# Substitutions in a minibinder against a DUF7000 protein

The target was a DUF7000 domain-containing protein, possibly represented by a single domain. Its site combined a largely hydrophobic strand surface with loops and helices bearing aromatic, polar and charged side chains. All structures and binding outcomes below were computed rather than measured.

Target sequence: MESLQSLIQDYKKQMERGAVPKAYRGLMEYLMALRANLQKKHPDYSLSASLYQGYMDMTYFAFTPKSLQQKKLKIAIVFVHESCRFEAWLAAYNKPVQATYWKWFKESGWNPASLVPTIKGVDSILETILVDEPDFSDLNGLNKKIEQAALKWIKEVEAFLAKH

Starting 80-residue minibinder: MTPEQRITQRAAAELERMLFDMPFPSSTRRGGSPETRAIYRRRLRVLQHFLDVARKYGGAPPDLIALAEDVLAEAREALS

Predicted structure:
């Protein structure tokens, strides 16, 4: 394992270049604006009060329709820092709800590519890609892609759960 | 509505809001910063307070009470 001293020297080089701290700040500002925009456009959805900013692993906020909230489920819009992409996650308020719906999705065979392979040590039930390679040079376009992909997927999840 | 029912209804509403806003448990299990863990502990203290208030007069939805109890137990385990 590389030493903390060696890692901090590398960290200092990246901070001196300036691109990484500027990118992180711009990303946080973008996500805060995206959350605010979705809240304004979709008053029937429940959103987190603020971002969970994370430790450069994931940054997310909830974007949950009432039908899922009533089932003690929630949808998160997630930026995954390692891959620099946007995902949507279906998650639960607690482990029993997570396990119940995970088993149900698994046994139904609904969209097996989005089903997490295990819930041990995992917060989600389902994960899907919203935007694999986001274009931050066109923020309005990016907003629309995230919104449209999220709403489409959320409605598919809602429709499946309404039948069962 | 009695004052007791009003108090319980307000506490139940706060429980629902706070349960919705709880961070994912893995965020604390992955060795979150002391600052992140301190914020999380403060949220649990407030959640416990509203749970205690909501229980006091017996009018809160039982499934909400059970959910809050489960979330508190899971969160305390994550912090231990």
């Amino acid at each position: 394992m590389e030493s903390l001293q060696s890692l901090i020297q590398d960290y200092k080089k990246q901070m001196e270049r300036g691109a990484v701290p500027k990118a992180y700040r711009g990303l946080m500002e973008y996500l805060m604006a995206l959350r605010a925009n979705l809240q304004k456009k979709h008053p029937d959805y429940s959103l987190s009060a603020s971002l969970y900013q994370g430790y450069m692993d994931m940054t997310y906020f909830a974007f949950t329709p009432k039908s899922l909230q009533q089932k003690k489920l929630k949808i998160a819009i997630v930026f995954v820092h390692e891959s620099c992409r946007f995902e949507a996650w279906l998650a639960a308020y607690n482990k029993p709800v997570q396990a119940t719906y995970w088993k149900w999705f698994k046994e139904s065979g609904w969209n097996p590519a989005s089903l997490v392979p295990t819930i041990k040590g995992v917060d989600s039930i389902l994960e899907t890609i919203l935007v694999d390679e986001p274009d931050f040079s066109d923020l309005n376009g990016l907003n629309k892609k995230i919104e449209q992909a999220a709403l489409k997927w959320i409605k598919e999840v809602e429709a499946f759960l309404a039948k069962h | 509505m009695t004052p007791e029912q009003r108090i319980t209804q307000r506490a139940a509403a706060e429980l629902e809001r706070m349960l919705f806003d709880m961070p994912f448990p893995s965020s604390t299990r992955r060795g979150g910063s002391p600052e992140t863990r301190a914020i999380y502990r403060r949220r649990l203290r407030v959640l416990q307070h509203f749970l205690d208030v909501a229980r006091k007069y017996g009018g809160a939805p039982p499934d909400l009470i059970a959910l809050a109890e489960d979330v508190l137990a899971e969160a305390r385990e994550a912090l231990s």

Each design was built on, and compared with, the current lead, initially the starting sequence. All substitutions were in the binder.

## 1. L19Q

L19Q, in helix 1, was predicted to destabilize the complex severely. Leu19 had packed against target Tyr93, whereas the glutamine variant could not be placed reliably. A polar amide probably suited this aromatic surface poorly.

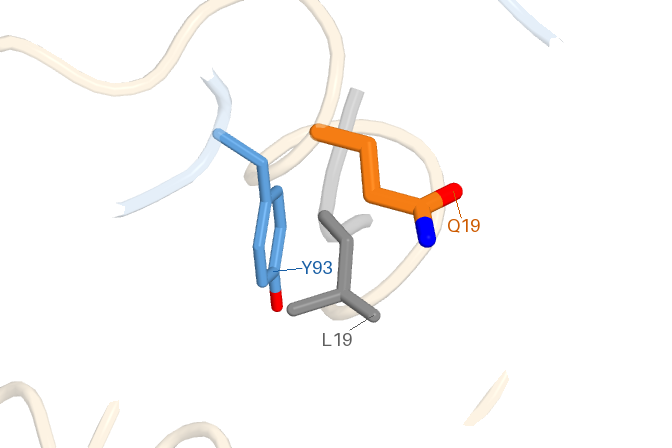
L19Q beside target Tyr93, with the old side chain gray, the new one orange and target residues blue, as in all close-ups. These views use one predicted model apiece and draw its polar contacts as dashes; the text follows the consensus of the predictions, so the two can differ.

## 2. D70S

With D70S, in helix 4, the modelled interface improved. Both aspartate and serine hydrogen-bonded to target Asn94, so the contacts did not explain the gain, although a small neutral group may be easier to shield from water. This design became the current lead.

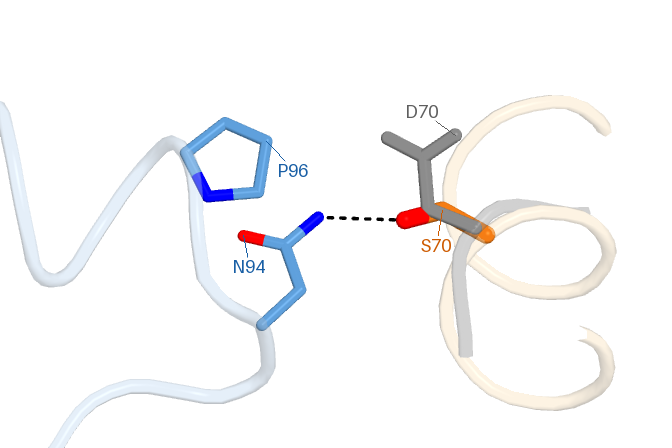
D70S with target Asn94 and Pro96.

## 3. F20H and D21G

Together, F20H and D21G in helix 1 were predicted to be harmful. Phe20 had nestled among target Ser46, Leu47, Ala62, Thr64, Gln69 and Tyr93, with a backbone hydrogen bond to Lys74. Histidine kept most of this and hydrogen-bonded to Thr64, but lost Ala62. Glycine gave up Asp21's hydrogen bond to the target Ala49 backbone. Either loss could have mattered.

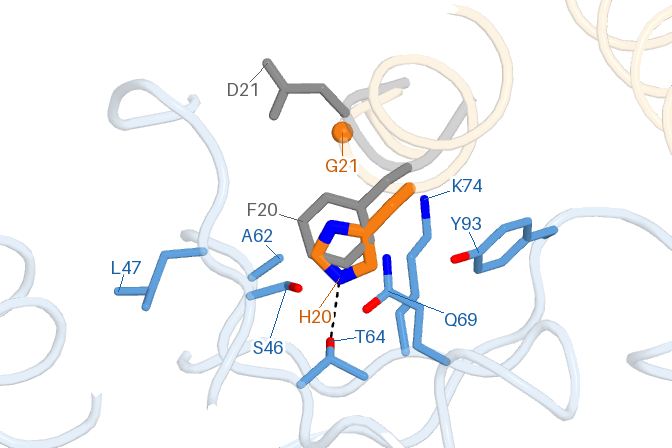
F20H and D21G with target Ser46, Leu47, Ala62, Thr64 and Tyr93.

## 4. P23I and P25R

The design combining P23I and P25R was predicted to bind much worse, and its placement was uncertain. Loop residue Pro23 had only grazed target Tyr60, as had Pro25, in helix 2, target Asp123. Lost backbone rigidity or added bulk may have been responsible.

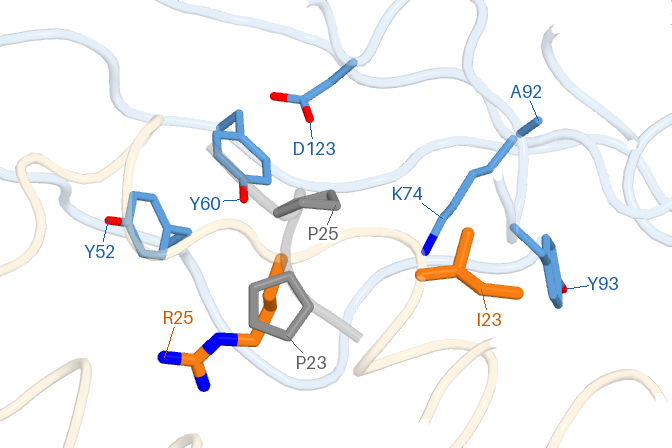
P23I and P25R, laid onto the earlier design's pose, near target Tyr60 and Asp123.

## 5. F20Q and S27A

Weaker binding was predicted for F20Q with S27A. Gln20 hydrogen-bonded to target Gln69 but kept only Tyr93 of phenylalanine's packing partners and lost the Lys74 bond. In helix 2, Ala27 stayed against target Tyr52 but lacked the hydroxyl that had bonded to Tyr60. Their effects could not be separated.

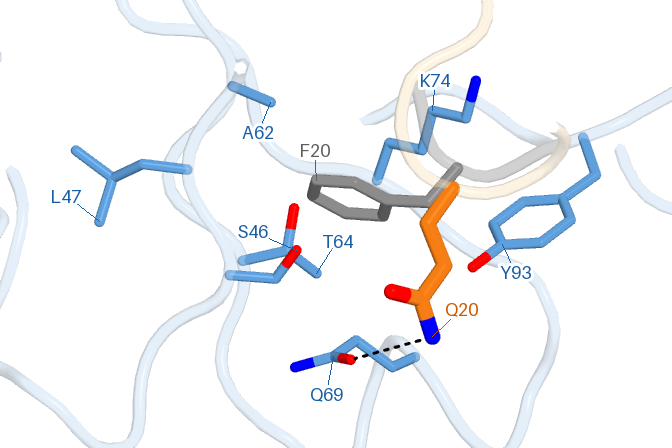
F20Q with target Leu47, Ala62, Gln69, Lys74 and Tyr93.

## 6. F24Y

The modelled interface deteriorated with F24Y. From the binder loop, Phe24 had packed against target Tyr60, Ala76, Trp89, Ala91 and Asp123, its backbone hydrogen-bonding to Tyr60. Tyrosine retained all but Trp89, suggesting that this largely nonpolar pocket accommodated the extra hydroxyl poorly.

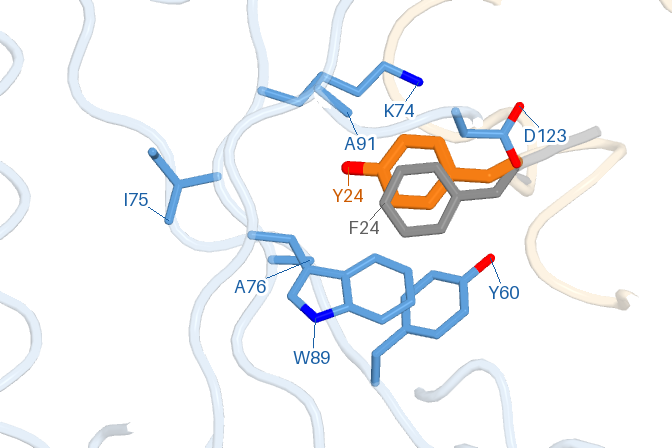
F24Y with target Tyr60, Ala76, Trp89, Ala91 and Asp123.

## 7. L19A and D21A

L19A with D21A was predicted to be very harmful, and no dependable binding arrangement emerged. The alanines removed most of the side chain that had covered target Tyr93 and the carboxylate that had bonded to Ala49. Neither could be blamed alone.

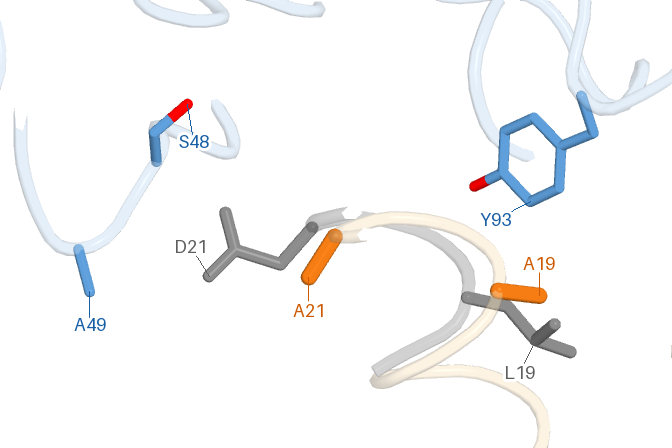
L19A and D21A with target Ser48, Ala49 and Tyr93.

## 8. M22W and L67E

Pairing M22W with L67E was predicted to destabilize the complex greatly, leaving its geometry unresolved. Loop residue Met22 had made a backbone hydrogen bond to target Lys74, while Leu67, in helix 4, had rested on target Lys72 and Tyr93. Tryptophan's bulk, glutamate's charge or both may have interfered.

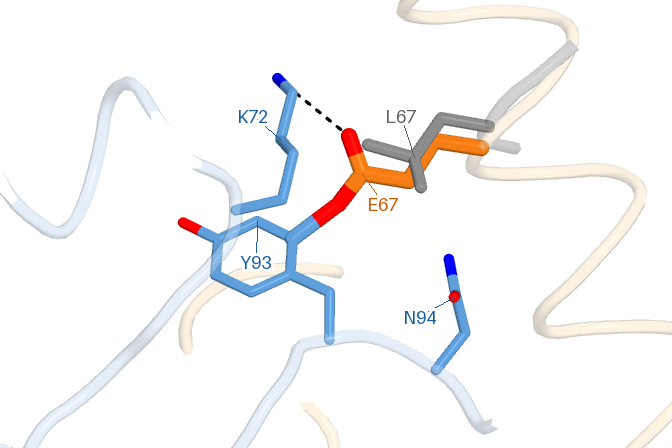
L67E with target Lys72, Tyr93 and Asn94.

## 9. E16D and T28I

The design carrying E16D and T28I was predicted to bind much more tightly. In helix 1, Glu16 had lacked a persistent partner, but the shorter Asp16 formed a salt bridge with target Lys72. Position 28, in helix 2, had no lasting target contact before or after. Binder Arg30 also regained a salt bridge to target Asp57, and binder Thr36 a hydrogen bond to target Tyr55. The Lys72 bridge was a plausible contributor, but neither substitution was tested alone. Both entered the current lead.

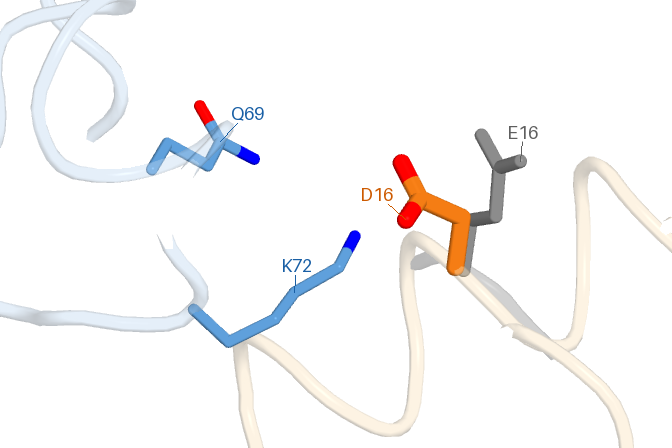
E16D with target Gln69 and Lys72.

## 10. F20S and L67N

F20S with L67N made the modelled interface deteriorate sharply. Ser20 touched only target Tyr93, abandoning the rest of phenylalanine's pocket. Asn67 kept Tyr93 and hydrogen-bonded to target Asn94 but left Lys72. Binder Thr36 and Ser70 also lost their hydrogen bonds. The new polar contacts apparently could not replace the hydrophobic packing.

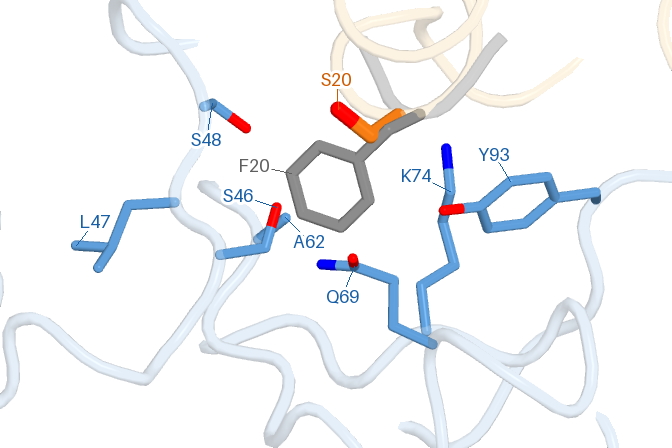
F20S with target Ser46, Leu47, Ala62, Lys74 and Tyr93.

## 11. F24I

Much weaker binding was predicted for F24I. Isoleucine still touched target Tyr60 and Asp123 but lost Ala76, Trp89, Ala91 and the backbone hydrogen bond. Taken with F24Y, this suggested a pocket needing both the reach of a ring and a nonpolar tip.

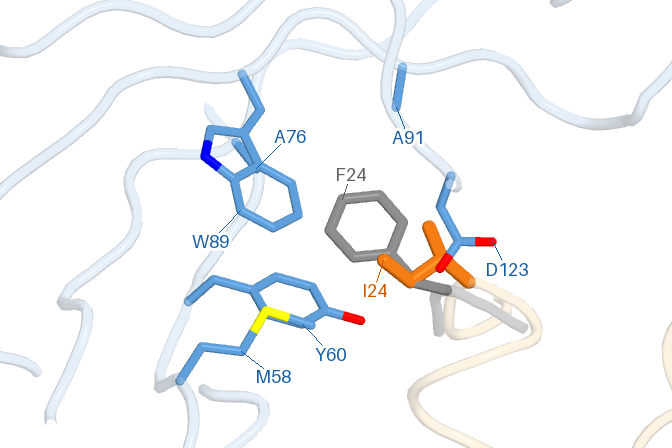
F24I with target Tyr60, Ala76, Trp89, Ala91 and Asp123.

## 12. L67K

L67K was predicted to be highly harmful and yielded no trustworthy model of the complex. It put a positive charge where leucine had packed on target Lys72 and Tyr93. Repulsion was possible, but the designs containing Glu67 or Asn67 also fared badly, making lost hydrophobic packing the simpler inference.

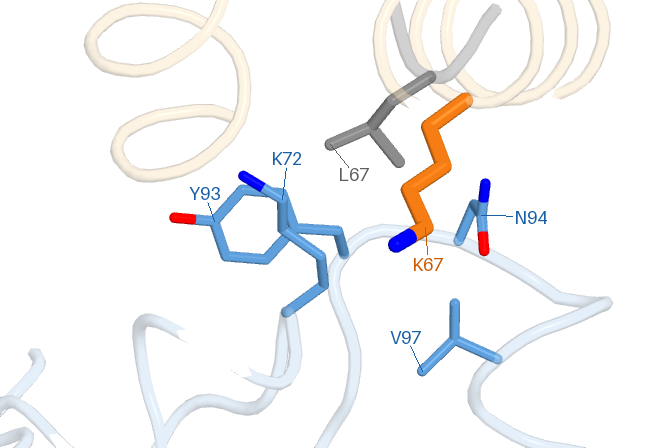
L67K with target Lys72, Tyr93, Asn94 and Val97.

## 13. V71Y

With V71Y, in helix 4, the design was predicted to bind far worse. Both side chains merely brushed target Tyr93 and Asn94. Binder Leu67 gained contact with Asn94 while binder Glu74 lost its packing there, but these small shifts did not explain so large a decline.

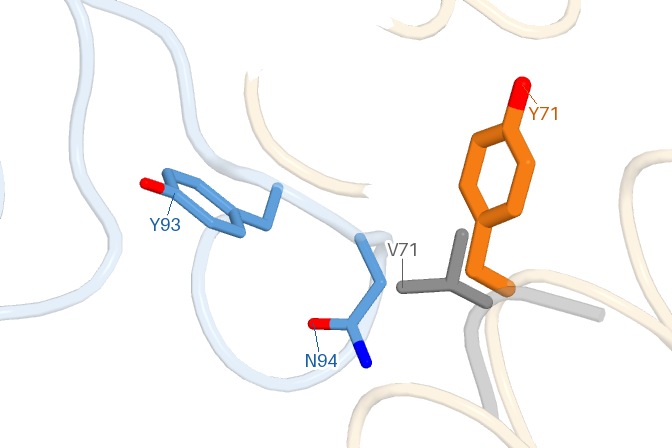
V71Y with target Tyr93 and Asn94.

## 14. L19D

L19D was predicted to destabilize the complex heavily, with no credible docking position. A short, charged side chain replaced the leucine against target Tyr93. Like the glutamine and alanine designs, this pointed to a need for a sizeable nonpolar group.

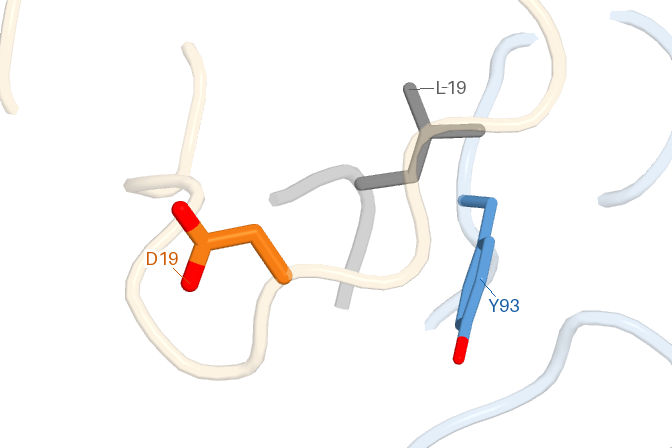
L19D with target Tyr93.

## 15. D21E

D21E was predicted to be harmless, leaving binding essentially unchanged. Glutamate preserved the hydrogen bond to the target Ala49 backbone and added packing on Ser48. Either carboxylate length apparently served, and the current lead kept Asp21.

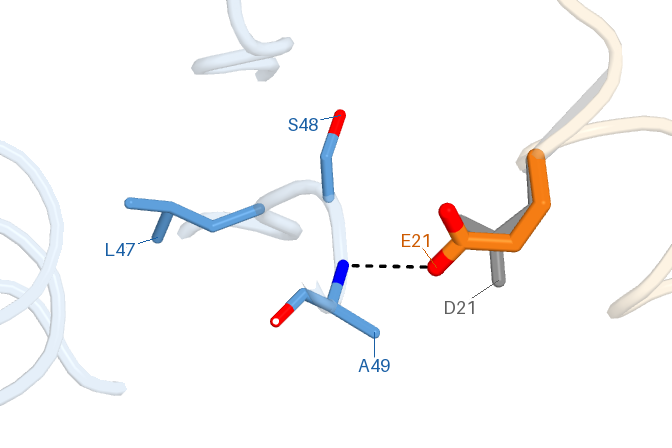
D21E with target Leu47, Ser48 and Ala49.

## 16. P25N

The modelled interface was about the same with P25N. Proline had scarcely met target Asp123, whereas asparagine, which has a backbone NH, made a backbone hydrogen bond to it. Proline thus seemed dispensable here, but the substitution offered no clear gain and was not carried forward.

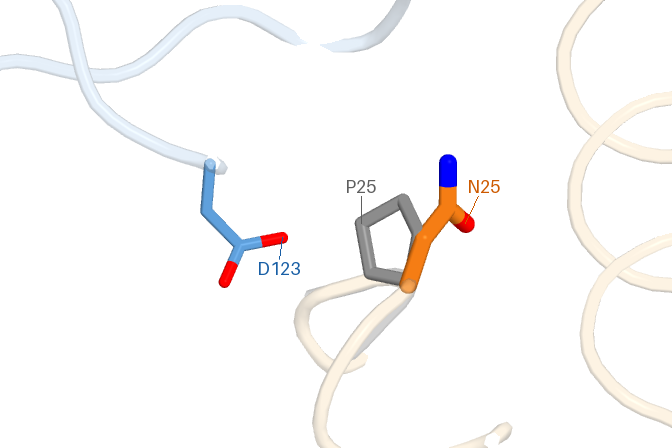
P25N with target Asp123.

## 17. S27G

S27G was predicted to weaken binding. Serine had packed on target Tyr52 and hydrogen-bonded to Tyr60; glycine made only a backbone hydrogen bond to Tyr52. The design containing Ala27 had also lost the Tyr60 bond, consistent with a useful role for the hydroxyl.

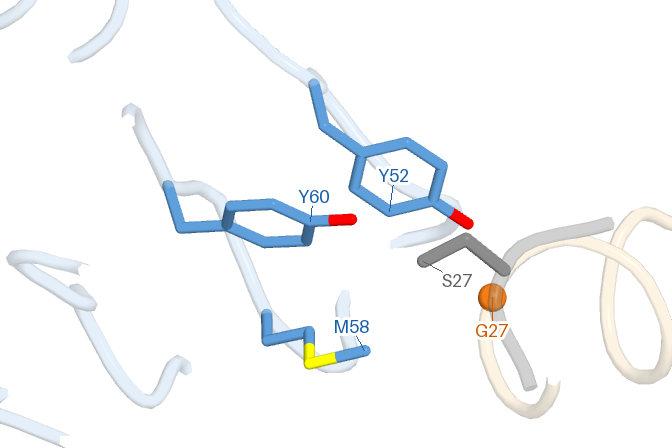
S27G with target Tyr52, Met58 and Tyr60.

## Final design

Design 9 was the best overall, carrying E16D, T28I and D70S. It was predicted to bind much better than the start, with a confidently modelled interface.

Final sequence: MTPEQRITQRAAAELDRMLFDMPFPSSIRRGGSPETRAIYRRRLRVLQHFLDVARKYGGAPPDLIALAESVLAEAREALS

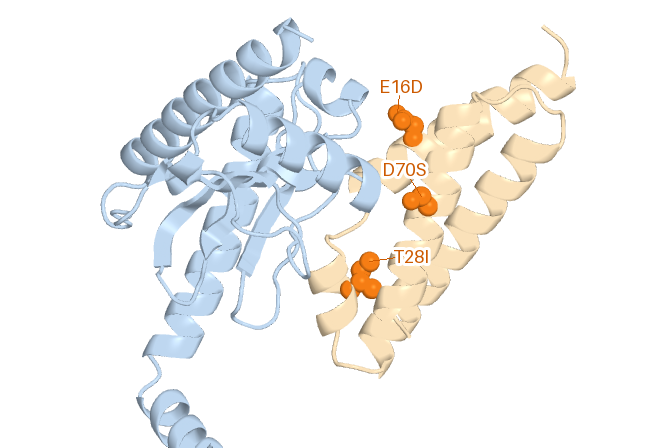
The final complex, with the target pale blue, the binder pale orange and side chains differing from the start as orange spheres.

## What the target wants from a binder

The predictions favored a hydrophobic core: binder Phe24 in the target pocket of Tyr60, Ala76, Trp89 and Ala91, Phe20 against target Leu47 and Ala62, and leucines at 19 and 67 on target Tyr93. The binder backbone at 20, 22 and 24 added hydrogen bonds to target Lys74 and Tyr60.

Around this core, the favored designs carried Asp16 facing target Lys72, either acid at 21 for the Ala49 backbone, and serines at 27 and 70 for Tyr60 and Asn94. Binder Ser26, Arg30, Thr36 and Glu74, never varied, engaged target Asp123, Asp57, Tyr55 and Lys95, respectively.

The predictions argued against polar or charged side chains at 19 and 67, tyrosine or isoleucine at 24, glycine at 27 and tyrosine at 71. Replacing Phe20 was also disfavored, though it was only tested alongside other substitutions.